User: The target is a Bet v I/Major latex protein domain-containing protein from Solanoideae: MGLKGKLISEIEIKGCKDLFHEIFCEKPHHLPNIVPQTIQAVDLHEGDWGTVGSVVNWNYTIEGQEKVVKVVVDDINKEKRLVTFKAFEGHLIEEYKAFKATLHIENEGDNNLVIWTIEYEKQNEEIQEPFSYLQLATNLTKDVDTHHVNQ

The starting design is a 69-residue minibinder: QKLSEKELLEKEKEYLKKEIEKLRKKIKNEKDKKKFFMLIDMLIKVIRKSGSDEQIEVRYNDQKFIVVQ

Backbone model:
Amino acid sequence: MGLKGKLISEIEIKGCKDLFHEIFCEKPHHLPNIVPQTIQAVDLHEGDWGTVGSVVNWNYTIEGQEKVVKVVVDDINKEKRLVTFKAFEGHLIEEYKAFKATLHIENEGDNNLVIWTIEYEKQNEEIQEPFSYLQLATNLTKDVDTHHVNQ
Amino acid sequence: QKLSEKELLEKEKEYLKKEIEKLRKKIKNEKDKKKFFMLIDMLIKVIRKSGSDEQIEVRYNDQKFIVVQ
């Protein structure tokens, strides 16, 4: 039985794809100002904002529980408006021995399509598929888009 | 009469797909939501056990999720 999997979420946004990519890639430390109920802190631990290899600490709330994760920025592609976060420490790793979240943005007619991809390996068969994290990313996308549109 | 393991997995897969679709249309609360995702988790396990590379498209609250092995 396989412990590895991949979840993909697609959601339309009305805001600018460059601003959306910028907030997650270069300025994620601004997210607590936009969505404090979901993201409480984003702190640079090593390297520089918006660079591959930088290490970033995230304090977040999922299913009503405050948690922490440390990620390395694994990939950035400005043409695809893509950024990949690879988790390596924190609450998440207790459930998933591998966990990588990729955001990228495509055109969808007159709107932009935000695509979140979670690639993971569960610690064991009792661990649920990470639908809660996919929902967190999706809801965060909607909230950030609403913020950008209302500015 | 007696179904092979492969045939049993296919029947379970089809049963789970039907139950997931029924529930998707009727989700009203957190209990229903938990059950919905539990059924999808079970379906993924069946697909993986069968050795299939089948993708599952799931819709929930105007969101599209794709589950890939």
């Amino acid at each position: 039985m396989g412990l590895k999997g991949k979840l993909i979420s697609e959601i339309e946004i009305k805001g600018c794809k460059d601003l959306f990519h910028e907030i997650f890639c270069e300025k994620p430390h601004h997210l607590p100002n936009i969505v404090p109920q979901t993201i409480q802190a984003v702190d640079l631990h090593e390297g520089d904002w918006g660079t591959v290899g930088s290490v970033v600490n995230w304090n977040y709330t999922i299913e009503g529980q405050e948690k922490v994760v440390k990620v390395v920025v694994d990939d950035i592609n400005k043409e695809k408006r893509l950024v990949t976060f690879k988790a390596f420490e924190g609450h998440l790793i207790e459930e998933y021995k591998a966990f990588k979240a990729t955001l990228h943005i495509e055109n969808e007619g007159d709107n932009n399509l935000v695509i979140w991809t979670i690639e993971y390996e569960k610690q064991n068969e009792e661990i649920q598929e990470p639908f809660s994290y996919l929902q967190l990313a999706t809801n965060l996308t909607k909230d950030v888009d609403t913020h950008h549109v209302n500015q | 009469q007696k179904l092979s393991e492969k045939e049993l997995l296919e029947k379970e897969k089809e049963y789970l797909k039907k139950e997931i679709e029924k529930l998707r249309k009727k989700i009203k609360n957190e209990k229903d939501k938990k059950k919905f995702f539990m059924l999808i988790d079970m379906l993924i396990k069946v697909i993986r056990k069968s050795g299939s590379d089948e993708q599952i498209e799931v819709r929930y609250n105007d969101q599209k999720f794709i589950v890939v092995q």

How does it sit?

Model: All structures and outcomes here are computed, with no experimental check. The binder's second strand pairs with the target's strand at K6, I8 and E10. Its second helix rests against target F131 and the loop containing E129, and reaches the target's N-terminus.

User: Binder R48, on that helix, forms a salt bridge with target E129, hydrogen-bonds to Y120 and the K4 backbone, and touches G2. What does R48→L do?

Model: The calculation strongly disfavors it and finds no reliable pose. Leucine probably lacks the reach and polar groups this site needs.

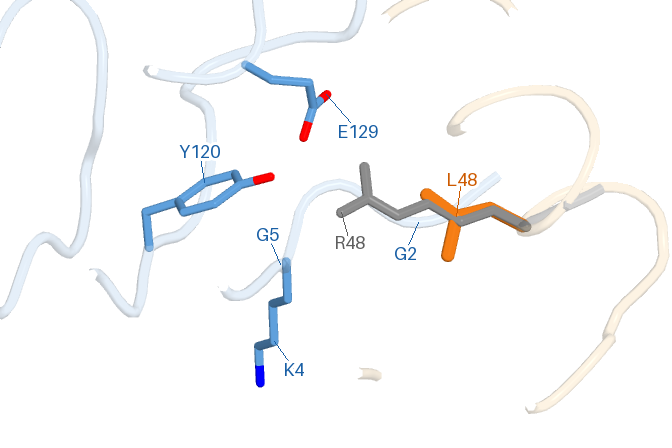
R48→L overlaid on the earlier pose near target G2, K4, Y120 and E129, with the old side chain gray, the new orange and target residues blue. Only one of the repeated predictions is pictured each time, with dashes for its possible hydrogen bonds; the description keeps to bonds found in a majority of the models.

User: Binder V68 pairs backbones with target K6 and packs against it. What about V68→D?

Model: The prediction is essentially unchanged. Aspartate keeps both contacts and adds a salt bridge to K6, perhaps offset by its poorer fit to a strand. The starting design remains the template, the best so far, on which each candidate is built.

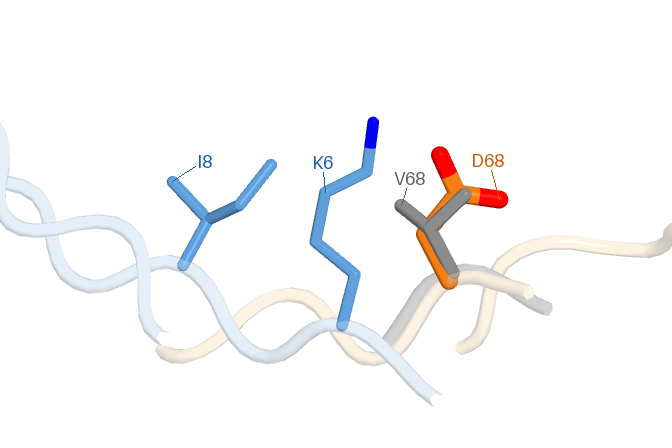
V68→D beside target K6 and I8.

User: Binder F37 lies against target F131 and Q135. And F37→M?

Model: It comes out behind in the prediction, with an uncertain pose. A flexible hydrophobic chain apparently cannot reproduce the ring's packing.

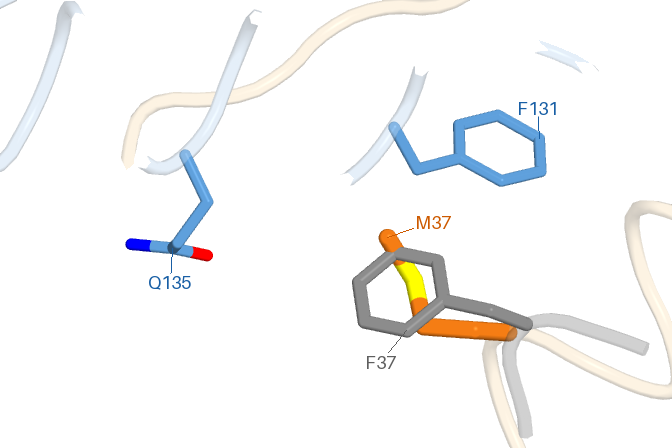
F37→M with target F131 and Q135.

User: What if R48→D replaces the arginine bridging to target E129?

Model: Binding is predicted to be weaker, and no dependable pose emerges. Aspartate is short and would presumably repel E129.

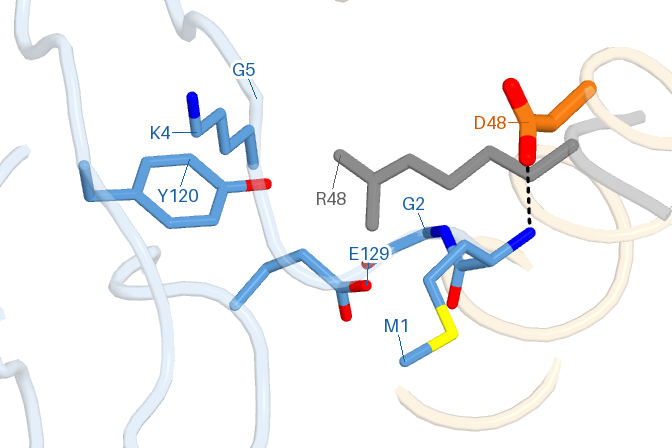
R48→D near target G2, K4, Y120 and E129.

User: Q69 ends the binder and has no stable target contact. How does Q69→I fare?

Model: It is favored by the calculation and becomes the template. I69 makes no stable contact either, though binder R48 now touches target L3. Isoleucine suits strands and may steady this one, an inference the contacts cannot confirm.

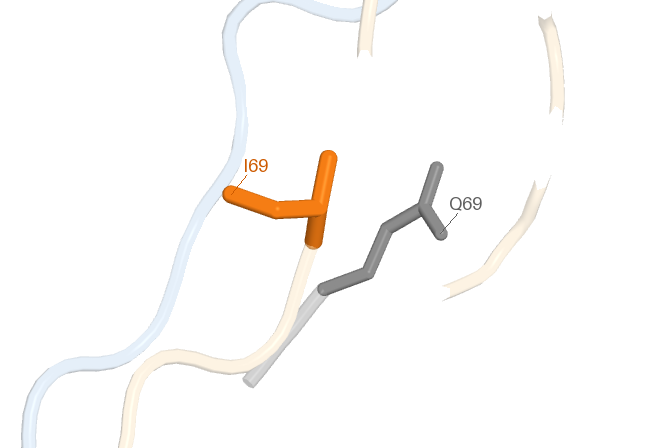
Q69→I, with no target residue close enough to draw.

User: Binder K64 makes a backbone hydrogen bond and a salt bridge with target E10. What follows from K64→Q?

Model: This replacement is predicted to diminish binding. Glutamine only grazes target I8, S9 and E10, suggesting the charge helps hold this end of the strand.

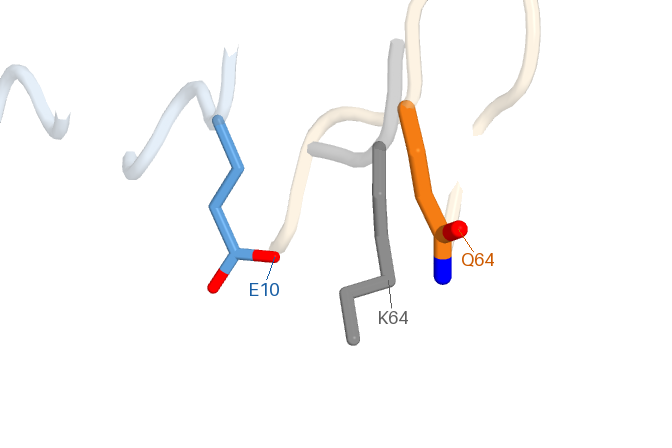
K64→Q beside target E10.

User: And K64→A, at the same E10 contact?

Model: Alanine also comes out behind in the prediction. It skims the same three residues, and binder R48 loses target L3. Losing the salt bridge could explain both K64 results.

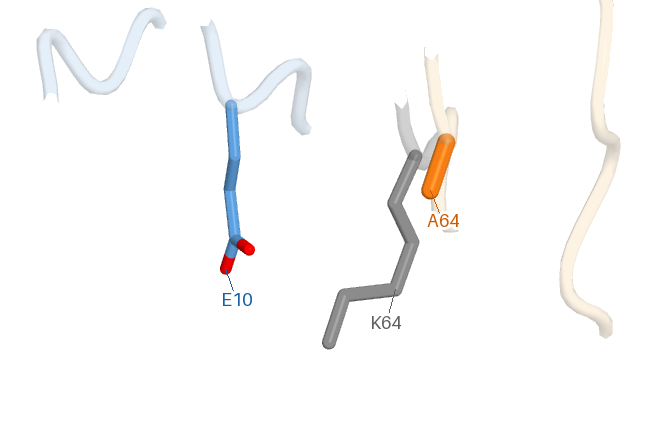
K64→A beside target E10.

User: In this template, R48 bonds to the target's G2 and K4 backbones and bridges to E129. What about R48→S?

Model: That candidate is predicted to bind far more weakly, with no trustworthy pose. Serine is polar, but probably too short to link those partners.

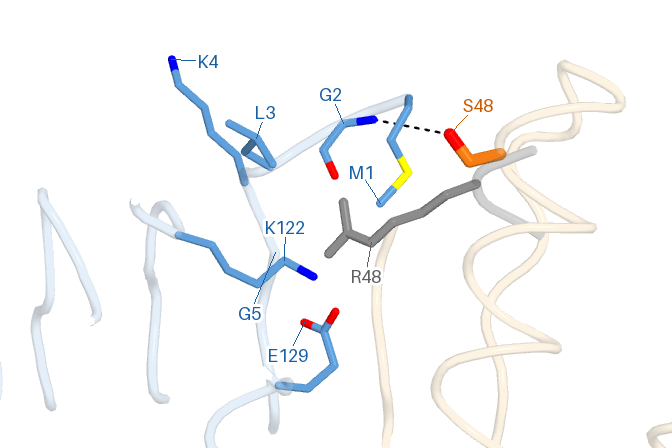
R48→S near target G2, L3, K4 and E129.

User: What does F37→H do to the packing on target F131 and Q135?

Model: It falls far behind in the prediction, and its placement is unresolved. Being a ring is apparently not enough to substitute for phenylalanine.

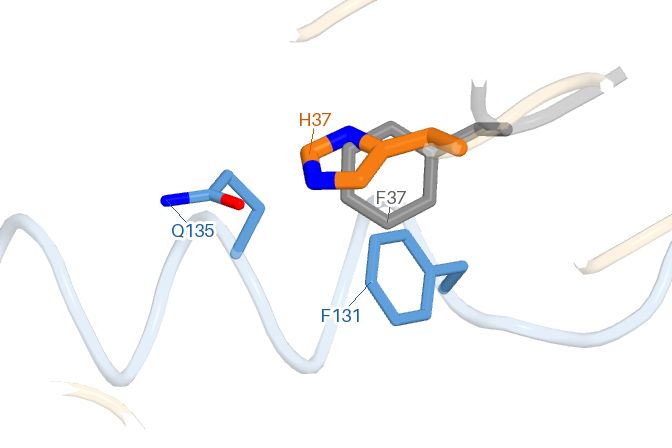
F37→H with target F131 and Q135.

User: Binder V67 nestles against target L7 and F131. How about V67→F?

Model: The calculation shows no real preference, so the template stays. Phenylalanine touches the same pair, while binder K49 gains target M1 and R48 loses L3. There seems to be room for bulk, but no reward.

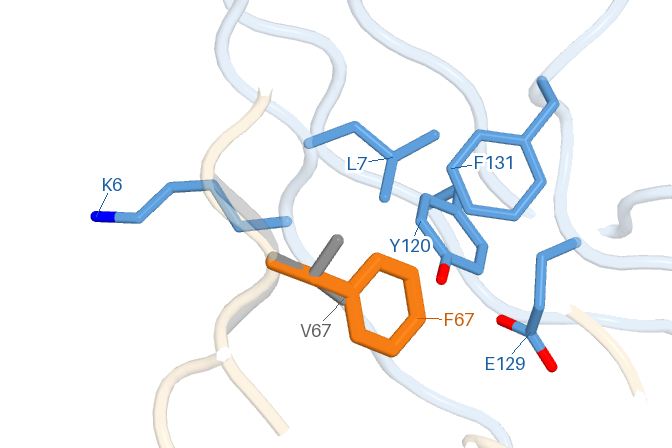
V67→F among target K6, L7, Y120, E129 and F131.

User: Binder I40 packs against target F131 from the helix. And I40→L?

Model: It is predicted to bind more tightly and is carried forward. Leucine keeps that contact, binder K49 reaches target M1, and binder Q63 hydrogen-bonds to target S9. Leucine's greater liking for helices, or its shape, may seat the binder better.

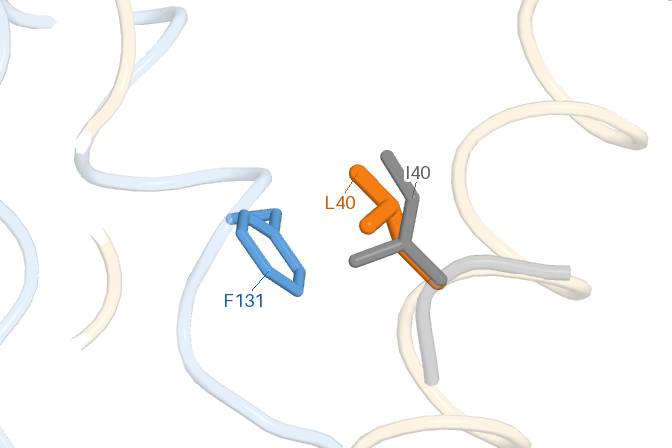
I40→L beside target F131.

User: V67 still touches target L7 and F131. What happens with V67→I?

Model: Predicted binding stays about level, and valine is retained. Isoleucine makes the same contacts, so this spot appears tolerant of different hydrophobic shapes.

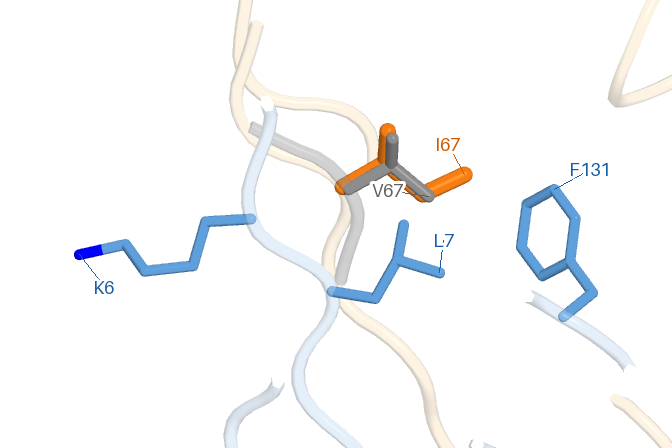
V67→I with target K6, L7 and F131.

User: F37 still lies on target F131 and Q135. What about F37→Q?

Model: This replacement is predicted to boost binding and joins the template. Glutamine packs against target Q128 and hydrogen-bonds to the E129 backbone. Binder F36 and Y60 now contact target F131, while I44 leaves it. Binder R48 gains a bond to the target's L3 backbone and loses its Y120 bond, and binder K64 loses its backbone bond to target E10.

The amide may anchor a shifted arrangement that methionine and histidine cannot, although those were tried on earlier templates.

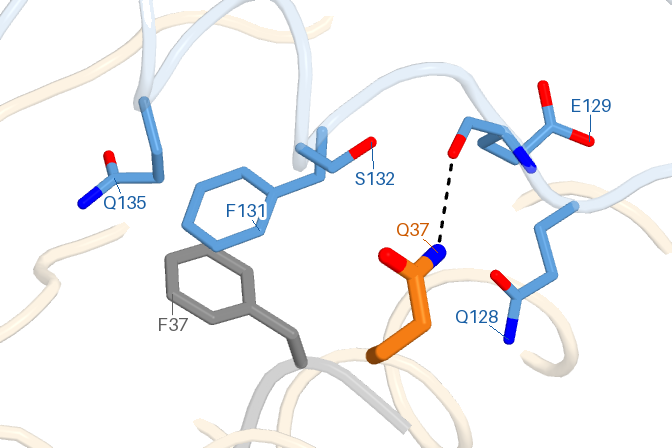
F37→Q among target Q128, E129, F131 and Q135.

User: Binder D41 touches target Q128 and bonds to the E129 backbone, close to E129's own negative charge. What does D41→N do?

Model: It is heavily disfavored by the calculation. Asparagine keeps both contacts and removes the like-charge pairing, but binder Q37 loses its hold on the loop, and F36 leaves target F131 as I44 returns. Aspartate may support the arrangement around Q37.

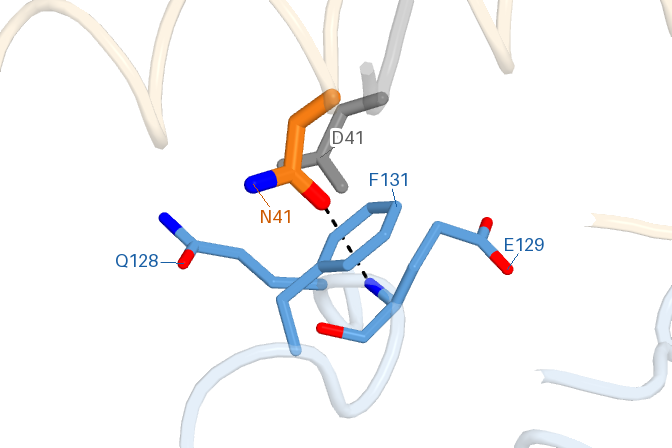
D41→N with target Q128, E129 and F131.

User: V68 remains paired with target K6. And V68→E?

Model: Much weaker binding is predicted. Glutamate keeps the pairing and adds a salt bridge to K6, yet binder Q37 moves from the target's loop to F131, and F36 loses that ring. The local contacts do not explain why this differs from aspartate on the starting template.

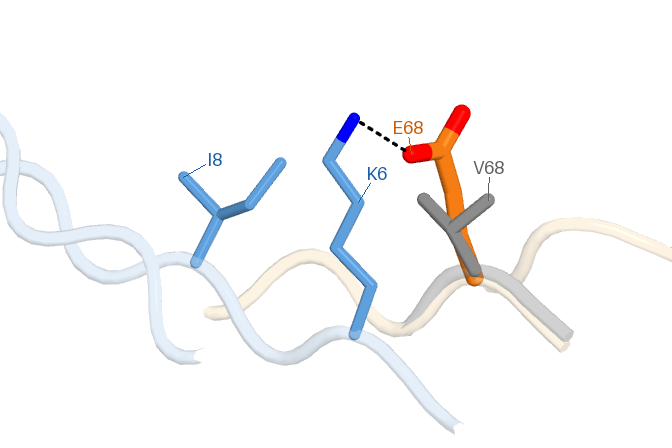
V68→E beside target K6 and I8.

User: Binder K33, on the second helix, has no lasting target contact. How does K33→I fare?

Model: The prediction puts it far behind. Isoleucine merely brushes target Q135, while binder Q37 again leaves the loop and F36 loses target F131. The replacement may disturb how the helix sits.

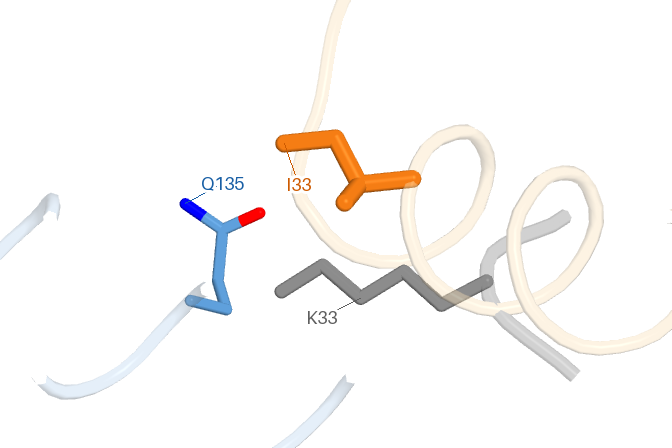
K33→I near target Q135.

User: Binder S50, on the same helix, also lacks a stable contact. What about S50→L?

Model: It is predicted to diminish binding sharply, leaving no credible pose. Contacts offer no explanation, though the binder's own fold might need a small residue here.

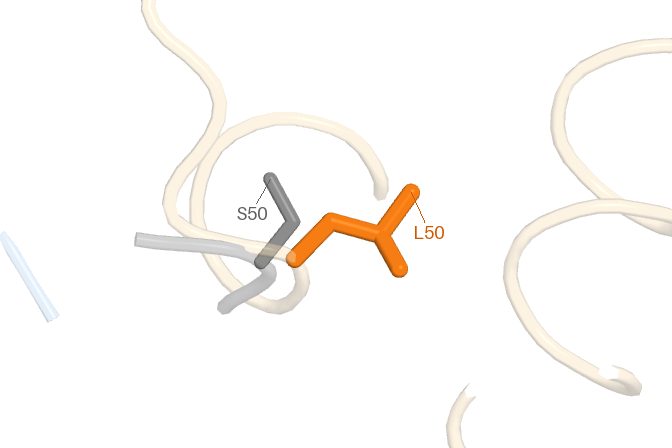
S50→L, with no target residue close enough to draw.

User: Which design is best overall?

Model: The one carrying Q69→I, I40→L and F37→Q, which comes out far ahead of the start, with a confidently predicted interface: QKLSEKELLEKEKEYLKKEIEKLRKKIKNEKDKKKFQMLLDMLIKVIRKSGSDEQIEVRYNDQKFIVVI

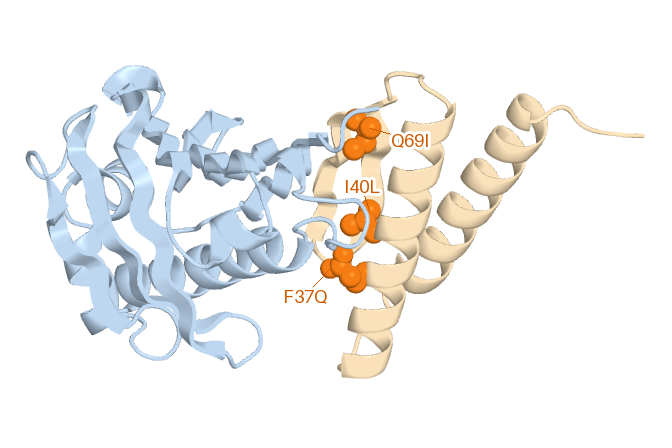
The final complex, with the target pale blue, the binder pale orange and side chains that differ from the start as orange spheres.

User: What does this target want from a binder?

Model: The predictions favor a strand that pairs with target K6 and I8 through binder I66 and V68, with a hydrophobic side chain at 67 against target L7. Binder Q63 adds hydrogen bonds to target S9, Q135 and T138. Target F131 is surrounded by binder F36, L40, Y60 and F65, with leucine preferred to isoleucine at 40.

At the target's Q128–E129 loop, they favor polar partners, Q37 and D41, alongside packing from binder I44. Binder 48 appears to need arginine's length and charge to link target E129 with the N-terminal backbone. Isoleucine is favored at 69, and lysine was preferred at 64 when tested, though neither holds a stable contact in the final complex.

The calculations argue against shortening R48, placing methionine or histidine at 37, neutralizing D41, or introducing isoleucine at 33 or leucine at 50. Acidic residues at 68 bring no predicted gain despite their salt bridge, so a new contact is best judged by what happens across the whole interface.